# Side-chain changes in a nanobody designed against Shewanella denitrificans avidin

The target is the avidin/streptavidin of Shewanella denitrificans: MAMAQELTAMSAWVNQDGSTLYINSINAQGELTGSYINRAAGFACQNSPYPVNGWVFGTAISFSTKWLNSVESCNSITSWSGFYINTGGQGKISTLWQLVVNGSSSPSQILKGQDVFSQTSA

The starting nanobody, numbered sequentially rather than by an antibody scheme, is: QVQLVESGGGLVQAGGSLTLSCVASGRTSSIGSMGWFRQAPGKEREFVAAIRLSNGKLNYADSVKGRFTISRDDAKNTVYLQMNSLKPEETAVYYCAALLPVYSDWTPENVEYWGQGTQVTVSS

Predicted complex (target, then binder):
């Protein structure tokens, strides 16, 4: 609680699949911008950056990407909701995510999972 | 919902050629890749070939490389499988298949939409 550690701009985070979240800016209102590089095996839209927008409120964080860039479209949106914690001196962002493909017509078609991000050096 | 309809199956002599077609209809915006599996009697479905619609990337099973070509006509929501130098062991039901855009691995578990299949019989 009294930790001075907060989510900061210009930071990089790697999850359990090797995917990277780059947080580029967090403004005074908590609006987050950044990019995401997917490296999860079995999924498409890998190895190139996708734009990220979201929010930070203290240790709470949410962010989303639309899977469209100049390299590849996966015609879908992923949203992550989670929180920052420090565990054993290691900053982590623990999240649940949901992914919706364009054309979905039932909540049962929403994909979901968990991602845990650890801060990496710049 | 998406429907996949195959055509072009039939009887062909060994060494011959055949072209299969698969037309997608419905909510085709949900299709990321289209391709083909085949199933011989008593065997599991086997991946044959696929094309990623967003970038045209091709994927072939090793057993068909150099003999089979997959192509597409985006205006018609159709993919084609040109099969040349056919062998008797390629006798099978050929299934059109489609993945959601988020998947890249061609396993039966990742297939979201299947066609009904078309019989290909290769005789000597």
């Amino acid at each position: 609680m009294a930790m001075a550690q907060e989510l900061t701009a210009m930071s990089a985070w790697v999850n359990q699949d090797g995917s990277t979240l780059y947080i580029n800016s967090i403004n005074a209102q908590g609006e987050l911008t950044g990019s995401y590089i997917n490296r999860a095996a079995g999924f498409a839209c890998q190895n190139s950056p996708y734009p990220v927008n979201g929010w930070v409120f203290g240790t709470a964080i949410s962010f989303s990407t639309k899977w469209l860039n100049s390299v590849e479209s996966c015609n879908s949106i992923t949203s992550w909701s989670g929180f920052y914690i420090n565990t054993g001196g290691q900053g982590k962002i623990s999240t649940l995510w949901q992914l919706v493909v364009n054309g979905s017509s039932s909540p049962s078609q929403i994909l979901k999972g968990q991602d845990v991000f650890s801060q990496t050096s710049a | 919902q998406v429907q996949l309809v195959e055509s072009g199956g039939g009887l062909v002599q060994a060494g011959g050629s055949l072209t299969l077609s698969c037309v997608a209809s419905g909510r085709t915006s949900s299709i990321g890749s289209m391709g083909w599996f085949r199933q011989a009697p008593g065997k599991e479905r086997e991946f044959v070939a696929a094309i990623r619609l967003s970038n045209g990337k091709l994927n072939y099973a090793d057993s068909v490389k150099g003999r089979f070509t997959i192509s597409r006509d985006d205006a018609k929501n159709t993919v084609y499988l040109q099969m040349n130098s056919l062998k008797p062991e390629e006798t099978a039901v050929y299934y059109c298949a489609a993945l959601l855009p988020v998947y890249s691995d061609w396993t039966p578990e990742n297939v979201e939409y299947w066609g009904q299949g078309t019989q290909v019989t290769v005789s000597s």

All structures and outcomes described here are computational predictions, untested by experiment.

Trial 1. V102G/Y103A shortens two side chains in the binder's CDR3. Both lie against target F43, and V102 also contacts target L99 and forms a backbone hydrogen bond with target A44. Predicted binding is greatly reduced, and the starting design remains the current lead. The variant cannot be placed reliably on the target, probably because too much hydrophobic surface is removed.

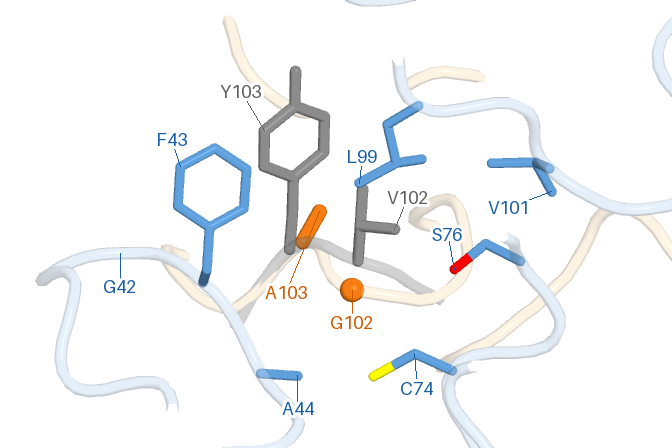
V102G/Y103A is overlaid on the earlier design's pose, with old side chains gray, new ones orange and target residues, including F43, A44 and L99, blue. These views use one predicted model apiece and draw its polar contacts as dashes; some don't hold up in repeat predictions, and the text doesn't count them.

Trial 2. L100F/P101I alters binder L100, which only grazes target V101, and binder P101, which rests on target C74, N75 and V101. The pair is predicted to be strongly deleterious. No dependable binding geometry emerges. Losing the proline's backbone constraint could be responsible, but this trial cannot separate the two changes.

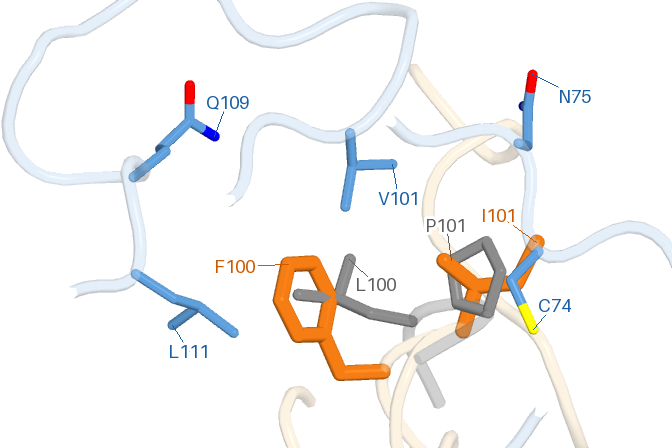
L100F/P101I is shown with target C74, N75, V101 and Q109.

Trial 3. S29I replaces a CDR1 serine whose backbone hydrogen-bonds to target N75. Predicted binding is improved, and the variant becomes the current lead. The isoleucine keeps that bond and adds contact with target N102, suggesting that a larger nonpolar side chain covers surface that serine leaves open.

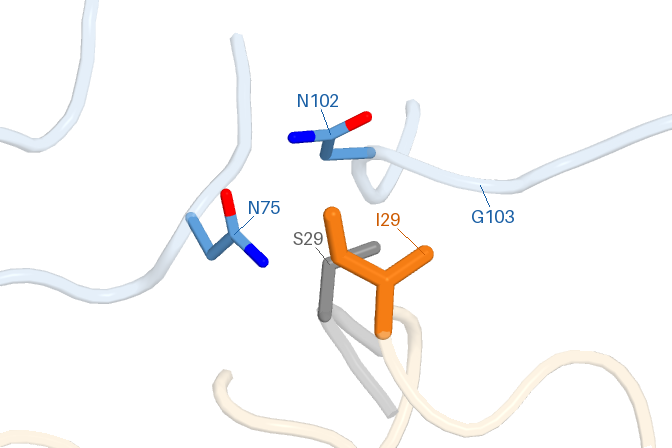
S29I is shown with target N75, N102 and G103.

Trial 4. Y103W enlarges the binder's aromatic ring lying against target F43. Predicted binding is essentially unchanged, so the current lead keeps its tyrosine. Tryptophan meets the same phenylalanine and gains no partner, so either ring appears to serve.

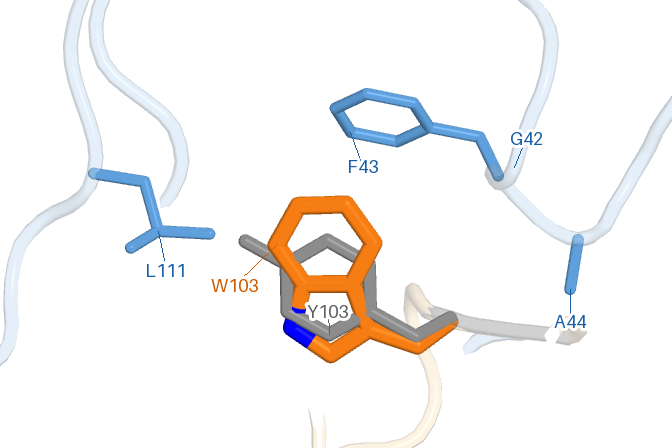
Y103W appears beside target G42, F43, A44 and L111.

Trial 5. L100F alone changes a CDR3 leucine that has no consistent target contact in the current lead. Computed binding goes up, and the change is carried forward with S29I. The phenylalanine lies against target V101 and Q109. Binder S30 now meets target G103, binder Y103 reaches target L111, and binder Y113 hydrogen-bonds to target Q109, although binder R52 loses its bond to the backbone of target S73. The ring plausibly fills a gap and settles the neighbouring loops. This also points to P101I as the likelier liability in trial 2.

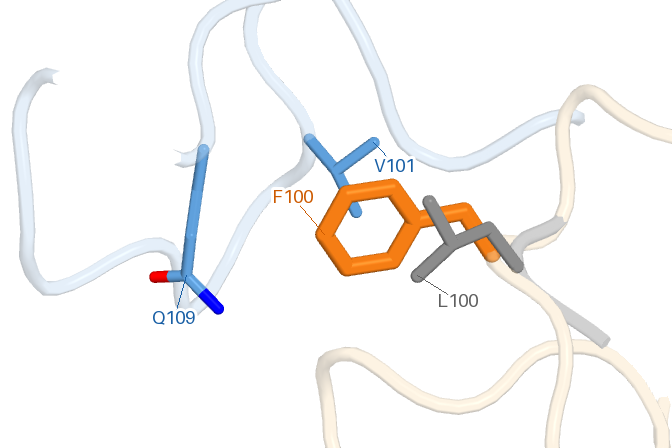
L100F is shown with target V101 and Q109.

Trial 6. Y103P puts proline in place of the binder tyrosine that contacts target F43 and L111. The variant is predicted to bind far more weakly. Proline only brushes target G42 and F43, and a new hydrogen bond from binder R27 to the backbone of target G103 does not compensate. The hydrophobic patch seems to need a broader side chain.

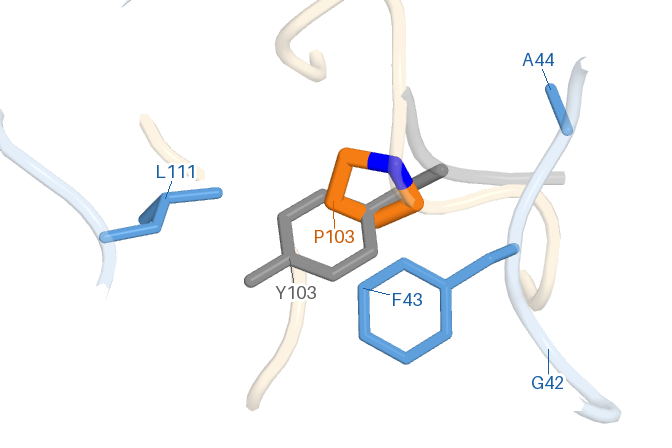
Y103P is drawn with target G42, F43, A44 and L111.

Trial 7. V102G removes the binder side chain that sits against target F43 and L99, at a residue whose backbone bonds to target A44. Computed binding drops steeply. As in trial 1, the nanobody's placement becomes uncertain, this time with its Y103 intact. Glycine probably leaves the hydrophobic surface unfilled and loosens the hydrogen-bonded backbone.

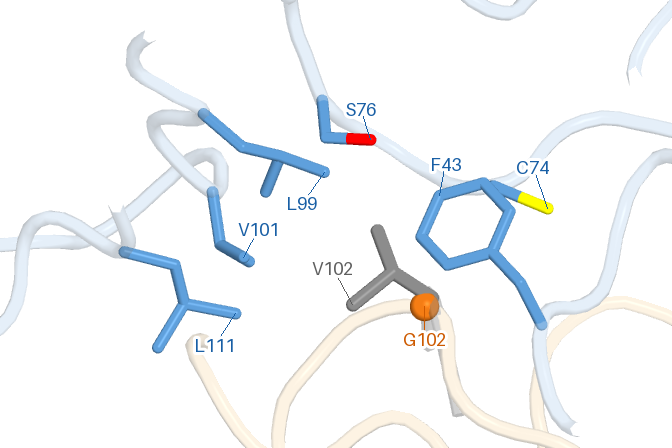
V102G is shown among target F43, L99, V101 and L111.

Trial 8. Y103L/Y113W replaces two CDR3 tyrosines, the first contacting target F43 and L111, the second hydrogen-bonding to target Q109. Predicted binding is reduced. Leucine retains only F43, and tryptophan finds no stable partner. Binder S30 trades its contact with target G103 for a hydrogen bond to the backbone of target N102. Either the shorter reach of leucine or the lost bond to Q109 could explain the decline.

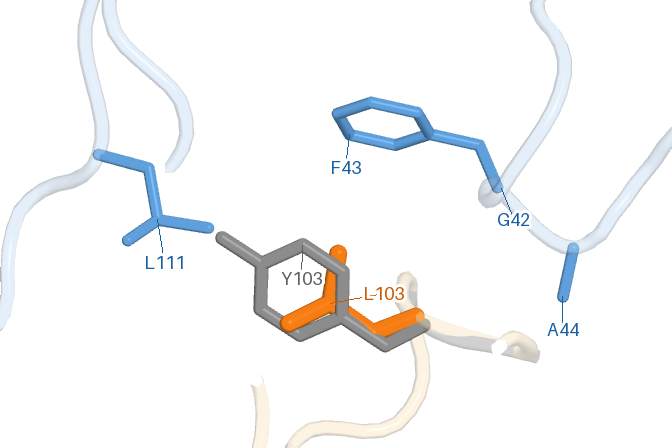
Y103L appears with target G42, F43, A44 and L111.

Trial 9. R27H/Y103T changes a CDR1 arginine resting on target S105, together with the tyrosine over target F43 and L111. The combination is predicted to be highly deleterious. Histidine makes only glancing contact with target G103 and S105, as does threonine with target G42 and A44. Both replacements may be too short, though their shares of the loss are unknown.

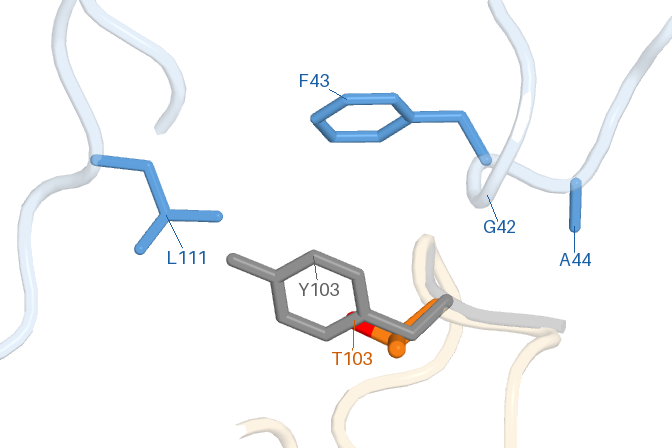
Y103T is shown beside target G42, F43, A44 and L111.

Trial 10. R27A/P101L alters the same arginine, next to target S105, and the binder proline seated on target C74, N75 and V101. Computed binding goes down sharply. Alanine merely skims target G103, while leucine keeps C74 and N75 but loses target V101. Lost packing at either site may contribute.

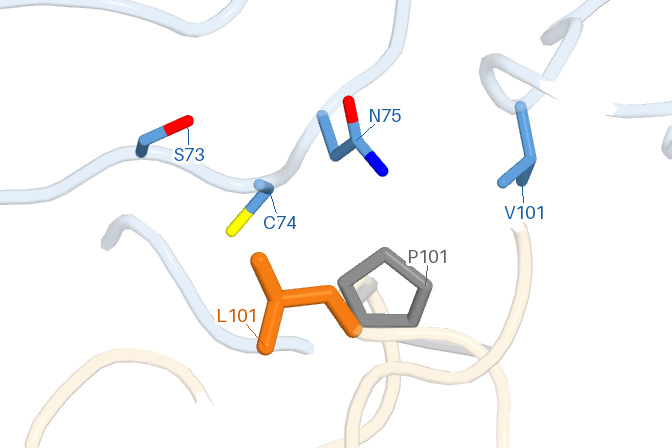
P101L is drawn with target S73, C74, N75 and V101.

Trial 11. P101L alone replaces that proline, which contacts target C74, N75 and V101, leaving binder R27 in place. Predicted binding is again greatly reduced. Contact with target V101 is lost once more, so this change is damaging without R27A. Proline's compact ring probably both fits the surface and shapes CDR3, which would also account for trial 2.

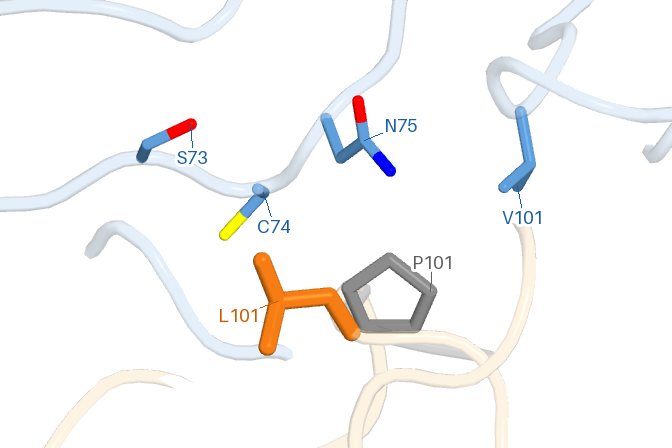
The single change P101L appears with target S73, C74, N75 and V101.

Trial 12. S30L/R52K changes binder S30, which touches target G103, and the CDR2 arginine that forms a salt bridge with target E72. This variant is predicted to bind much more weakly. Both contacts survive, so they do not explain the result. Elsewhere, binder I29 loses its bond to target N75 and binder F100 leaves target Q109, while binder R27 gains a bond to the backbone of target G103. The loops may have shifted, through either change.

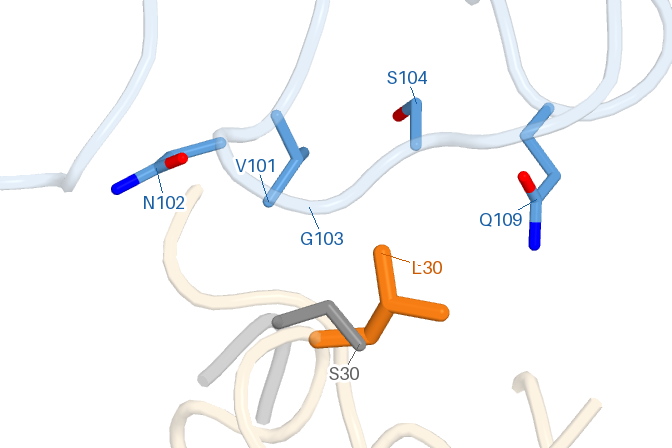
S30L is shown with target N102, G103, S104 and Q109.

Trial 13. D105P replaces a CDR3 aspartate lying against target G42. The change is predicted to be severely deleterious. Proline still touches G42, but the adjacent binder S104 loses hydrogen bonds to the backbone of target G42 and F43. Proline restricts the chain and lacks an amide hydrogen, so it likely disturbs the geometry those bonds require.

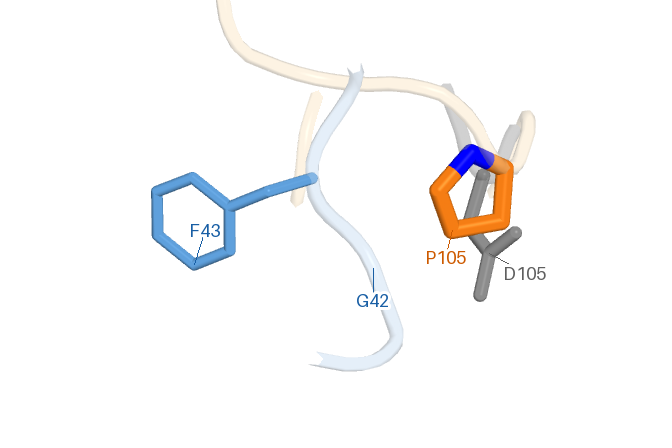
D105P is drawn beside target G42 and F43.

Trial 14. V102F/Y103W enlarges binder V102, which contacts target F43 and L99 and bonds to the A44 backbone, and binder Y103, which contacts target F43 and L111. The variant is predicted to bind more tightly and becomes the current lead. Phenylalanine preserves the valine's interactions and also reaches target L111, while tryptophan keeps the tyrosine's partners. Fuller coverage of the hydrophobic patch is the likely reason. The neutral result for Y103W in trial 4 hints that V102F matters more, but that trial uses an earlier lead, and V102F is not tested alone.

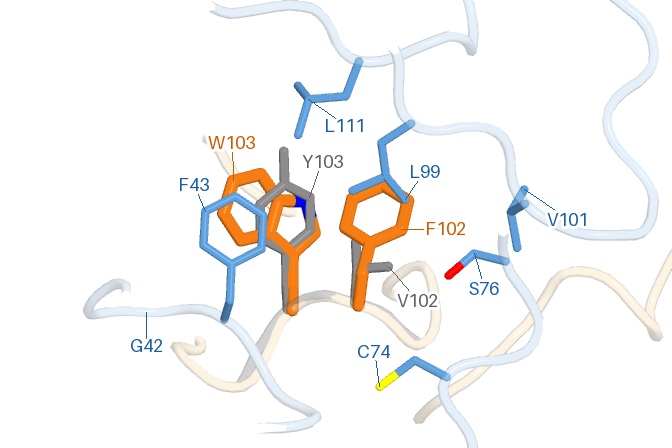
V102F/Y103W is shown with target F43, L99, V101 and L111.

Trial 15. S104H/Y113S changes binder S104, which hydrogen-bonds to the backbone of target G42 and F43 and rests on target A44, and binder Y113, which bonds to target Q109. Computed binding falls far below that of the current lead, and neither change is kept. The variant has no reliable bound position. Histidine may be too bulky for the serine's site, and serine too short to reach Q109, but the effects cannot be separated.

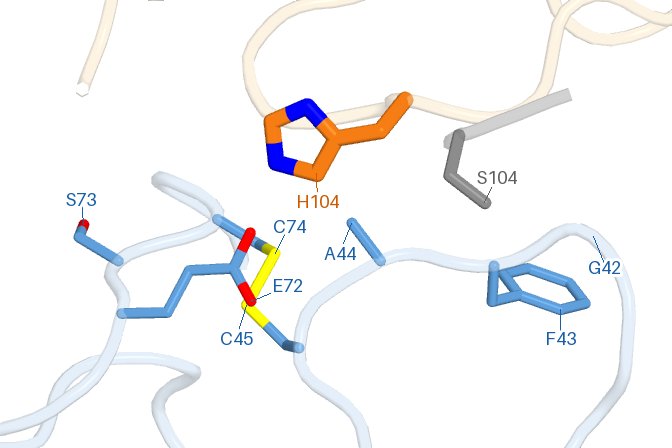
S104H is overlaid on the earlier design's pose, with target G42, F43, A44 and E72.

The best design overall carries S29I/L100F/V102F/Y103W. It has a confidently modelled interface and is predicted to bind much more tightly than the starting nanobody.

Its sequence is: QVQLVESGGGLVQAGGSLTLSCVASGRTISIGSMGWFRQAPGKEREFVAAIRLSNGKLNYADSVKGRFTISRDDAKNTVYLQMNSLKPEETAVYYCAALFPFWSDWTPENVEYWGQGTQVTVSS

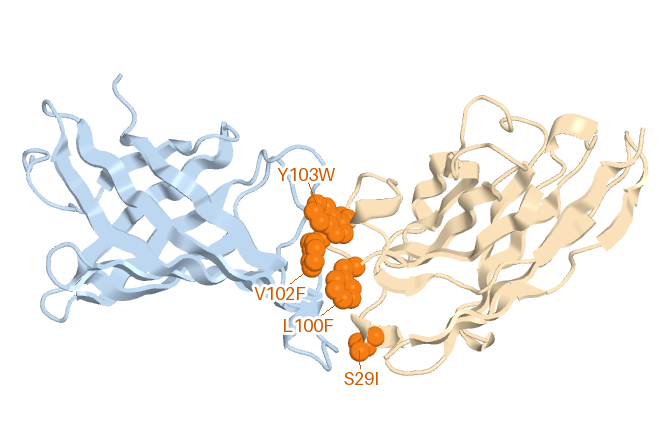
The final complex is shown with the target pale blue, the binder pale orange and the side chains that differ from the start as orange spheres.

The predictions favor a binder whose CDR3 covers the target's hydrophobic F43, L99, V101 and L111. On the binder, this means phenylalanine at 100, proline at 101, a hydrophobic side chain at 102 and an aromatic ring at 103, with F102 and W103 the best pairing tried. Around this core, the best design has binder S104 and D105 hydrogen-bonded to the backbone of the target's G42 loop, binder Y113 bonded to target Q109, and binder R52 paired with target E72, although S104, Y113 and R52 are never changed singly. In CDR1, isoleucine is favored over serine at 29, where it adds packing against target N102.

The predictions disfavor glycine at binder position 102, replacing the proline at 101, and introducing proline at 103 or 105. Leucine and threonine at 103 also fare poorly, though only tested alongside other changes. Predicted gains come from adding nonpolar contact while preserving the backbone hydrogen bonds to target G42, A44 and N75.